Scientist: The target is a bacterial VOC domain-containing protein.
Target sequence: MSLISLNDTITIALSVKDRHASADWYQNMLGFETMYHADEAGWSELQTNTKGVTIGMGEHMEPVPGNCVPVFGIADLDAARAKLEDAGVKFDGETDVVEGMVKTATFYDPDGNALMLAEDLS
Starting minibinder: GLTRKEQKARIRAVLREAERDPSITKAEAKRRQAEIAGDDKILARIAEALANALFRKDNDIVGTAKYNQGLKVLAKLP

Predicted complex (target, then binder):
Amino acid sequence: MSLISLNDTITIALSVKDRHASADWYQNMLGFETMYHADEAGWSELQTNTKGVTIGMGEHMEPVPGNCVPVFGIADLDAARAKLEDAGVKFDGETDVVEGMVKTATFYDPDGNALMLAEDLS
Amino acid sequence: GLTRKEQKARIRAVLREAERDPSITKAEAKRRQAEIAGDDKILARIAEALANALFRKDNDIVGTAKYNQGLKVLAKLP
Repeated sequence: MSLISLNDTITIALSVKDRHASADWYQNMLGFETMYHADEAGWSELQTNTKGVTIGMGEHMEPVPGNCVPVFGIADLDAARAKLEDAGVKFDGETDVVEGMVKTATFYDPDGNALMLAEDLS
Repeated sequence: GLTRKEQKARIRAVLREAERDPSITKAEAKRRQAEIAGDDKILARIAEALANALFRKDNDIVGTAKYNQGLKVLAKLP
């Protein structure tokens, strides 16, 4: 039994220079399909060939190489955070809350790699 | 007034301008975001979160991750 229970979804969040060009690249090279482009928000999401796994792309004028953060879905973020902190896991700041939309929290593995949890509140 | 699509685009434009222009402080960016959001409390919280993430640069990976999550939330707002 794991200390916390994740659902069966993950978004691999990347920063890219041009979301439409990148979506074309992923489709041509790996066969991933665009789920949507929200150009006004600067976010796009691609369905990968793996069930439950999407790629999310944010546009940043100067993307940092290696900026690839897994975002795991979870049903009860506050409860999971409490368990992880009790086990010694370090979090970055407070849980971010947008009521009616989402909760998110960022934490680190033993090597300092960042991971996120996201609870859908919509 | 503004449509939701226009609000999202203007929120994003403020962030792009702040990224390019170091004279735009976090406080100024947040003021512009609040003006765009008006009385919409959810939109205002998303816009504020995006500004907070943009101005966090001491760990580029984490700040960028929070910024990208904010963009996803903005995109999904009906």
All structures and binding outcomes here are computed, not measured.

Is the binder's L71Q variant predicted to bind more strongly than the starting design?

Colleague: No, it is predicted to bind far more weakly. L71, on binder helix 4, rests against target W43. The variant has no reliable bound structure, but polar glutamine is probably a poor substitute for leucine against that aromatic ring. The starting design remains the current lead.

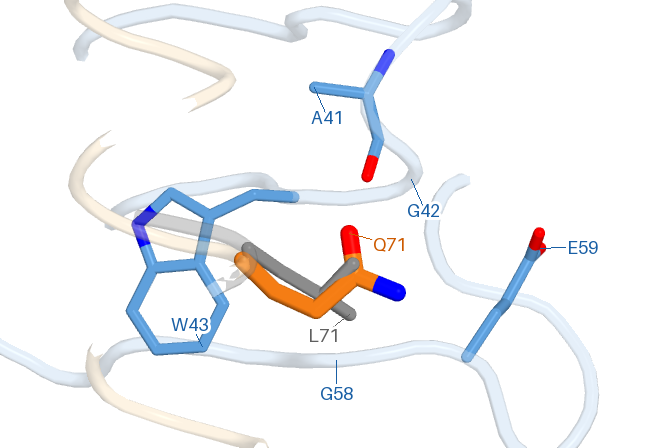
L71Q overlaid on the earlier pose, with the old side chain gray, the new one orange and target residues, including W43 and G58, blue. The close-ups each come from a single predicted structure, whose polar contacts are dashed; only those that persist from model to model count as bonds in the text.

Scientist: Would K57Q+Q69K be expected to bind less well than the current lead?

Colleague: Yes, much weaker binding is predicted. Binder K57, in a loop, only grazes target H60, while Q69 on helix 4 lies against target T104 and M116. Burying a charge at 69 could be costly, but the variant's placement is uncertain and neither mutation is tested alone.

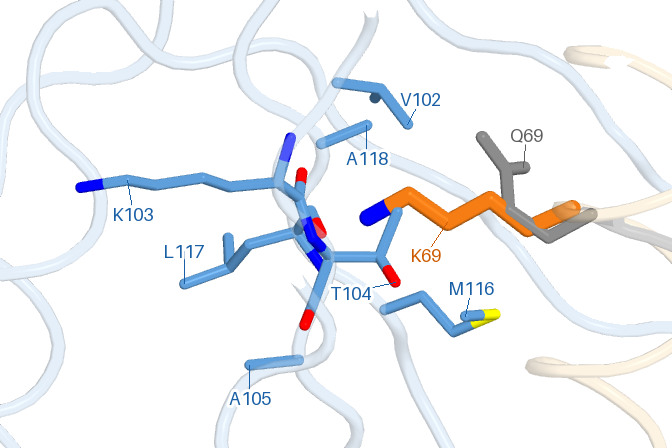
Q69K overlaid on the earlier pose, near target V102, T104 and M116.

Scientist: Good or bad for binding: R12E+L74F?

Colleague: Very bad, according to the prediction. R12 on binder helix 1 forms a salt bridge with target E59 and hydrogen-bonds to its backbone. Glutamate loses both, bonds to target H60 instead, and brings negative charge near target E40 and E59. Binder K5 and A9 also lose contact with E40. On helix 4, F74 touches target A41 as leucine does. Repulsion is plausible, though the larger ring may contribute.

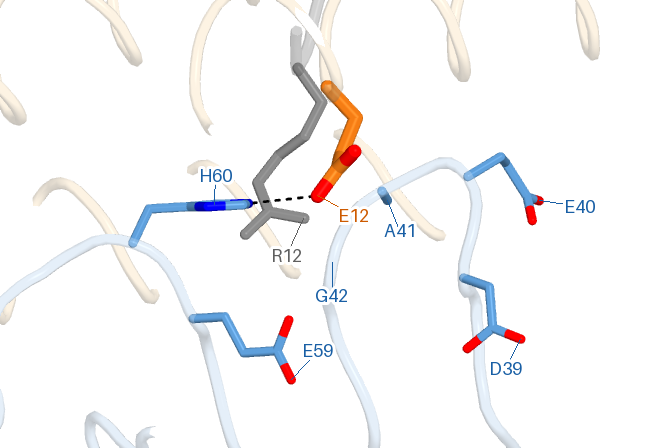
R12E beside target E40, E59 and H60.

Scientist: Is it correct to say that V62F outperforms the current lead?

Colleague: No, it is predicted to underperform badly. V62 on binder helix 4 fits against target D92, T106 and Y108. Phenylalanine may be too bulky for that space, although there is no dependable structure to confirm it.

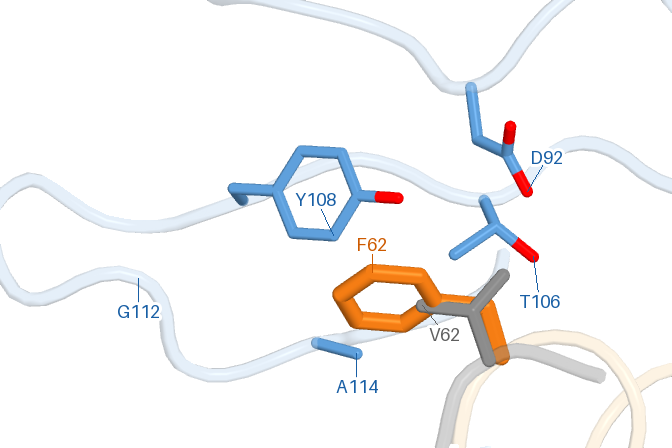
V62F among target D92, T106 and Y108.

Scientist: Is R56A predicted to bind more strongly?

Colleague: No, predicted binding is far weaker. The binder's loop residue R56 makes a salt bridge with target D92. Alanine cannot supply that charge, which may be why the variant finds no convincing position on the target.

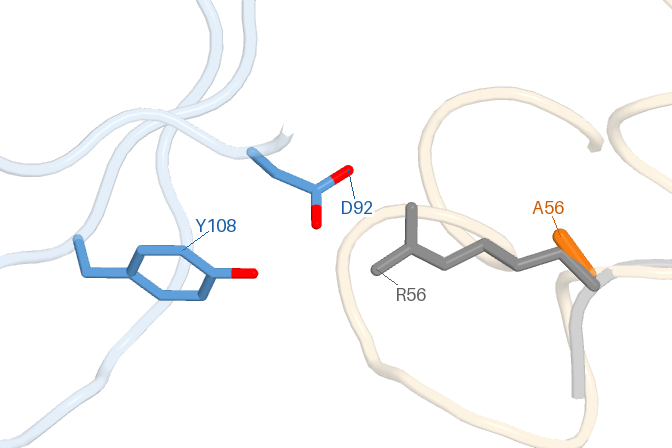
R56A overlaid on the earlier pose, near target D92 and Y108.

Scientist: Is R56F expected to bind less well than the current lead?

Colleague: Yes, far weaker binding is expected, again with uncertain placement. Phenylalanine offers bulk but cannot form the salt bridge with target D92. Since small and large neutral replacements both fare poorly, the charge probably matters.

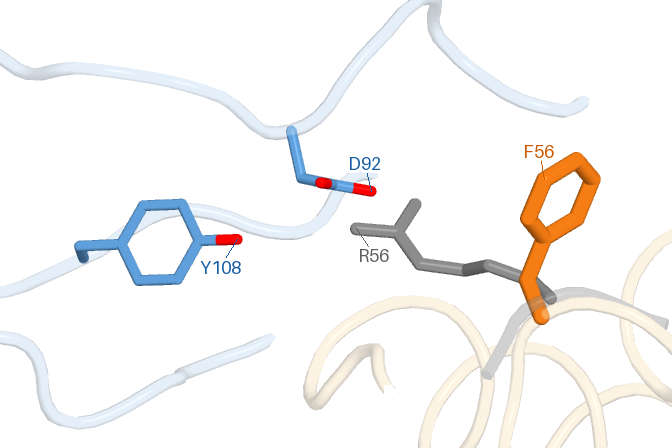
R56F overlaid on the earlier pose, near target D92 and Y108.

Scientist: Is I46W good or bad for binding?

Colleague: It is predicted to be very bad. I46 on binder helix 3 makes a hydrophobic contact with target V98. Tryptophan is also hydrophobic but much larger, so crowding is a reasonable guess; its contacts cannot be assigned reliably.

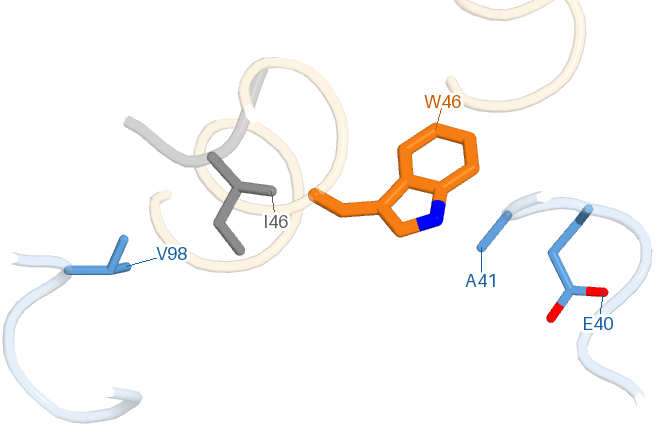
I46W overlaid on the earlier pose, near target E40, A41 and V98.

Scientist: Is it correct that Q69L outperforms the current lead?

Colleague: Correct, it is predicted to bind better. On binder helix 4, glutamine touches target T104 and M116, whereas leucine meets V71 and M116. Those nonpolar strand residues probably suit a side chain with no amide needing hydrogen bonds. Elsewhere, binder R45 gains a hydrogen bond to the backbone of target V97, while binder K72 loses one to target T11. The Q69L variant becomes the current lead.

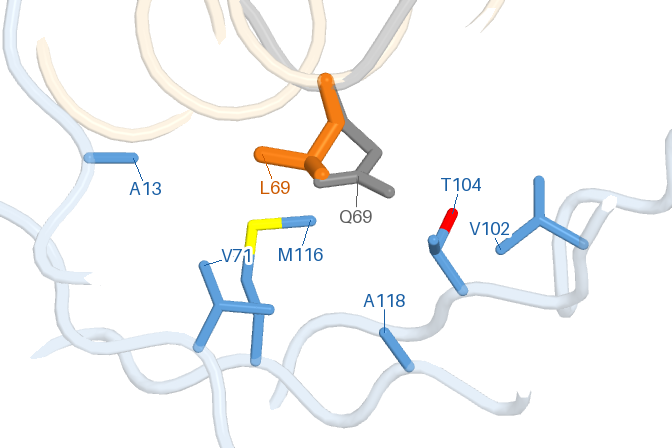
Q69L among target V71, T104 and M116.

Scientist: Is adding A65I+K66Y predicted to strengthen binding?

Colleague: No, it is predicted to weaken it greatly. On binder helix 4, A65 sits against target V69, and K66 holds target D92 through a salt bridge and a hydrogen bond to its backbone. Isoleucine may crowd the first site and tyrosine removes the charge at the second. With both changed and no trustworthy pose, I cannot separate the effects.

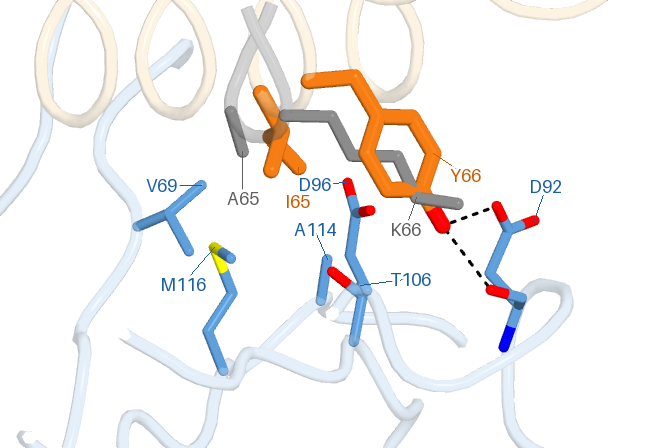
A65I and K66Y near target V69 and D92.

Scientist: Would L77Q be expected to bind less well than the current lead?

Colleague: Yes, weaker binding is predicted. This binder loop position touches target M101 with either side chain. The contact survives, but leucine probably makes the better hydrophobic partner for methionine.

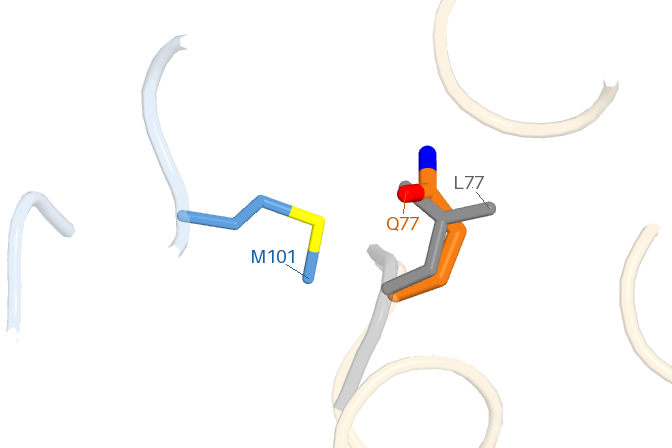
L77Q beside target M101.

Scientist: Good or bad for binding: R16K?

Colleague: Neither, by the prediction. R16 on binder helix 1 only brushes target M61, and lysine keeps the charge without any lasting target contact. Binder D60 and I61 lose touch with target V64 at no evident cost. The current lead stays.

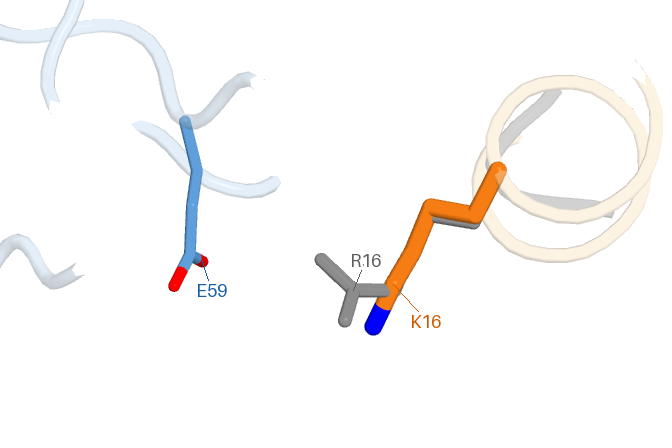
R16K near target E59.

Scientist: Is it fair to say A65E+Y67S outperforms the current lead?

Colleague: No, its computed binding is far poorer. On binder helix 4, glutamate puts a charge where alanine meets nonpolar target V69, and serine removes the ring lying against target H60. Either could hurt, and the variant's bound arrangement is unresolved.

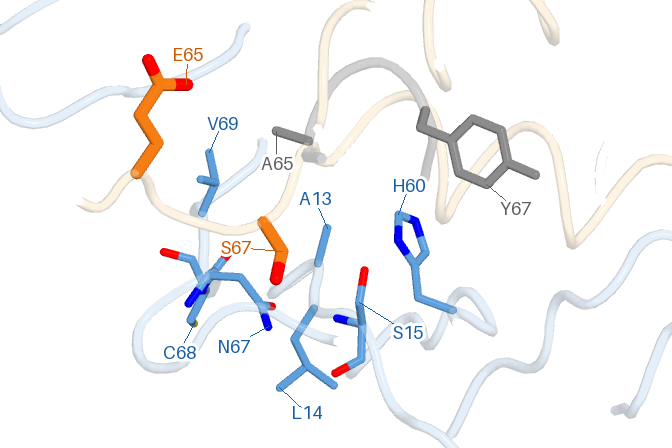
A65E and Y67S overlaid on the earlier pose, near target H60 and V69.

Scientist: Is R12Y+A49I predicted to bind more strongly?

Colleague: Yes, stronger binding is predicted. On binder helix 1, Y12 gives up arginine's salt bridge with target E59, keeps contact with A41 and G42, and adds E40. It also removes a positive charge close to target R19. On helix 3, I49 reaches target D96, where alanine has no stable contact, and binder R45 gains a salt bridge with D96. Better packing at either site could explain the gain, so neither mutation gets sole credit. Both join Q69L in the current lead.

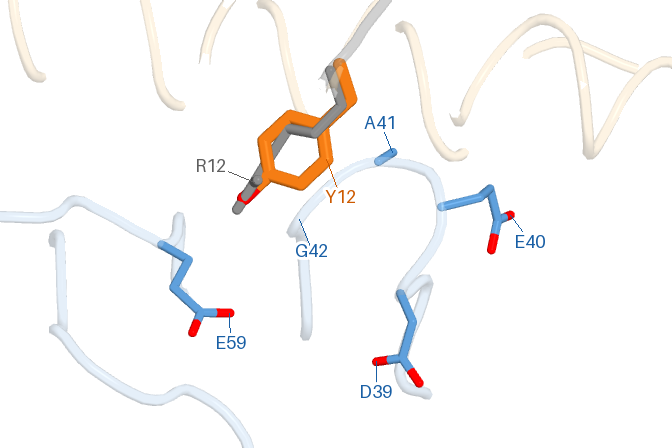
R12Y beside target E40, A41, G42 and E59.

Scientist: Is Y67F expected to bind less well than this lead?

Colleague: No, comparable binding is expected. Either ring on binder helix 4 lies against target H60, suggesting that the hydroxyl adds little. The lead keeps tyrosine.

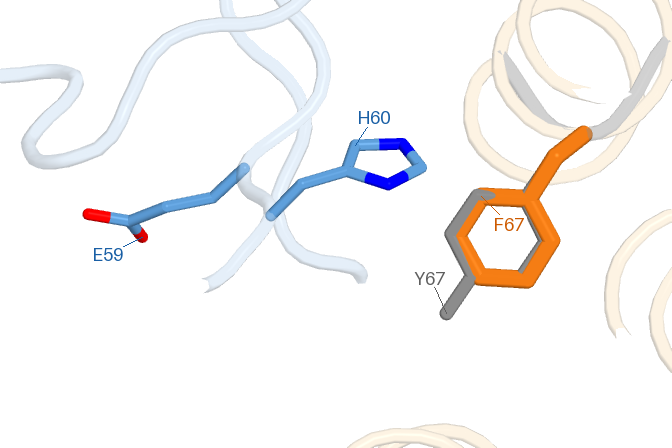
Y67F beside target E59 and H60.

Scientist: Good or bad for binding: K72Y+K76E?

Colleague: Neither; predicted binding is about the same. On binder helix 4, Y72 stays against target W43 but loses lysine's salt bridge with E45. Binder position 76 goes from touching target Y36 to hydrogen-bonding with it. These changes may offset each other, and the pair is not kept.

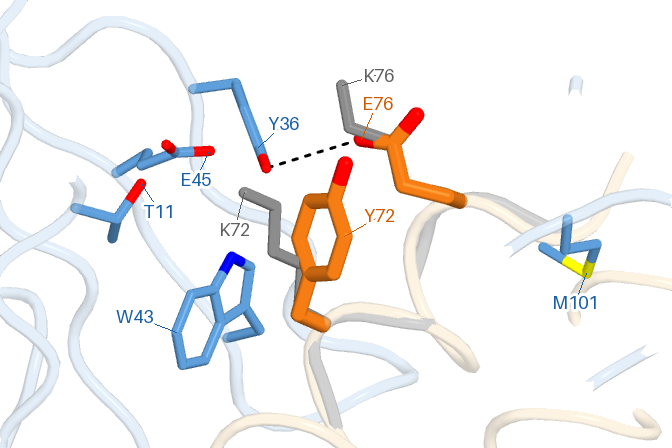
K72Y and K76E near target Y36, W43 and E45.

Scientist: Is it correct that K72R+L77Y outperforms the current lead?

Colleague: No, it is predicted to be on par. Binder R72 keeps contact with target W43 and trades the E45 salt bridge for a hydrogen bond to target T11. Binder Y77 still meets target M101, perhaps because its ring supplies nonpolar surface as leucine does. The lead is unchanged.

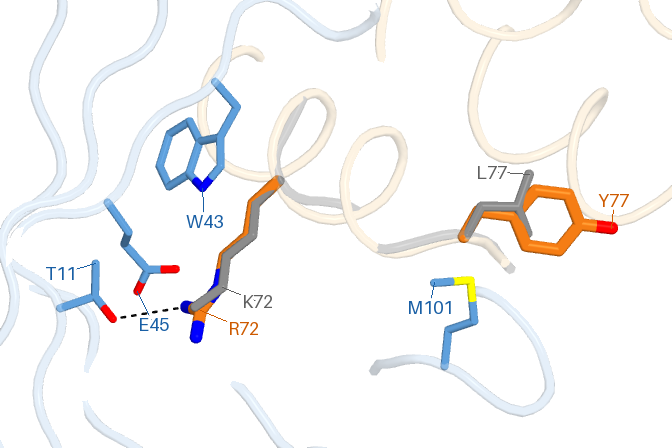
K72R and L77Y near target T11, W43, E45 and M101.

Scientist: Is D60P predicted to bind more strongly?

Colleague: No, modelled binding is comparable. Proline loses aspartate's contact with target V64, while binder N59 gains a hydrogen bond to target Y108. Position 60 lies at the beginning of binder helix 4, and helices often tolerate proline there. The lead retains aspartate.

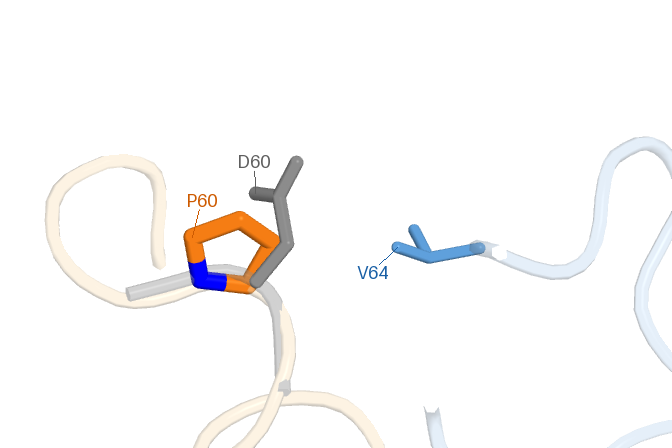
D60P beside target V64.

Scientist: Which design ranks best overall?

Colleague: R12Y+A49I+Q69L, which has a confidently modelled interface and is predicted to bind far better than the start.
Its sequence: GLTRKEQKARIYAVLREAERDPSITKAEAKRRQAEIAGDDKILARIAEILANALFRKDNDIVGTAKYNLGLKVLAKLP

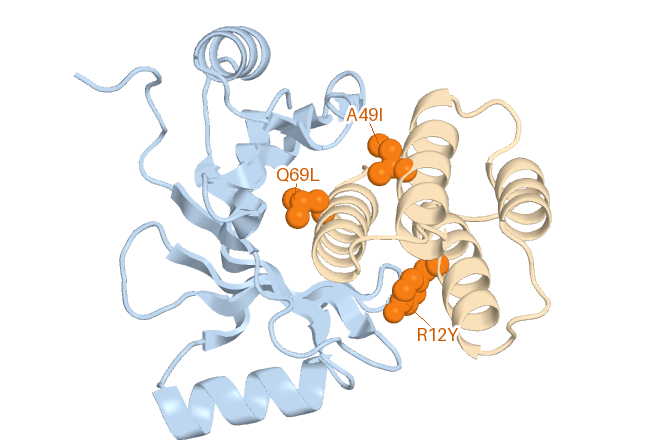
The final complex, with the target pale blue, the binder pale orange and the side chains of Y12, I49 and L69 as orange spheres.

Scientist: What does this target want from a binder?

Colleague: The predictions favor compact nonpolar side chains where binder helix 4 meets the target's strands: V62 against target T106 and Y108, A65 against V69, L69 against V71 and M116, and L71 against W43. They also favor positive charge beside target D92, supplied by binder R56 and K66, with the clearer evidence for R56.

Around that core, they favor binder I46 against target V98, a ring at binder 67 against target H60, and hydrophobic surface at binder 77 against target M101. Binder Y12 and I49, supported only as a pair, add packing on the target's E40 loop and D96.

They argue against large aromatics at binder 46 and 62, glutamine at 69, 71 or 77, and removing the charge at 56. Glutamate at 12, larger residues at 65 and lysine at 69 are suspect, though seen only in double mutants. Binder positions 16, 60, 72 and 76 appear more tolerant, at least of the replacements tried.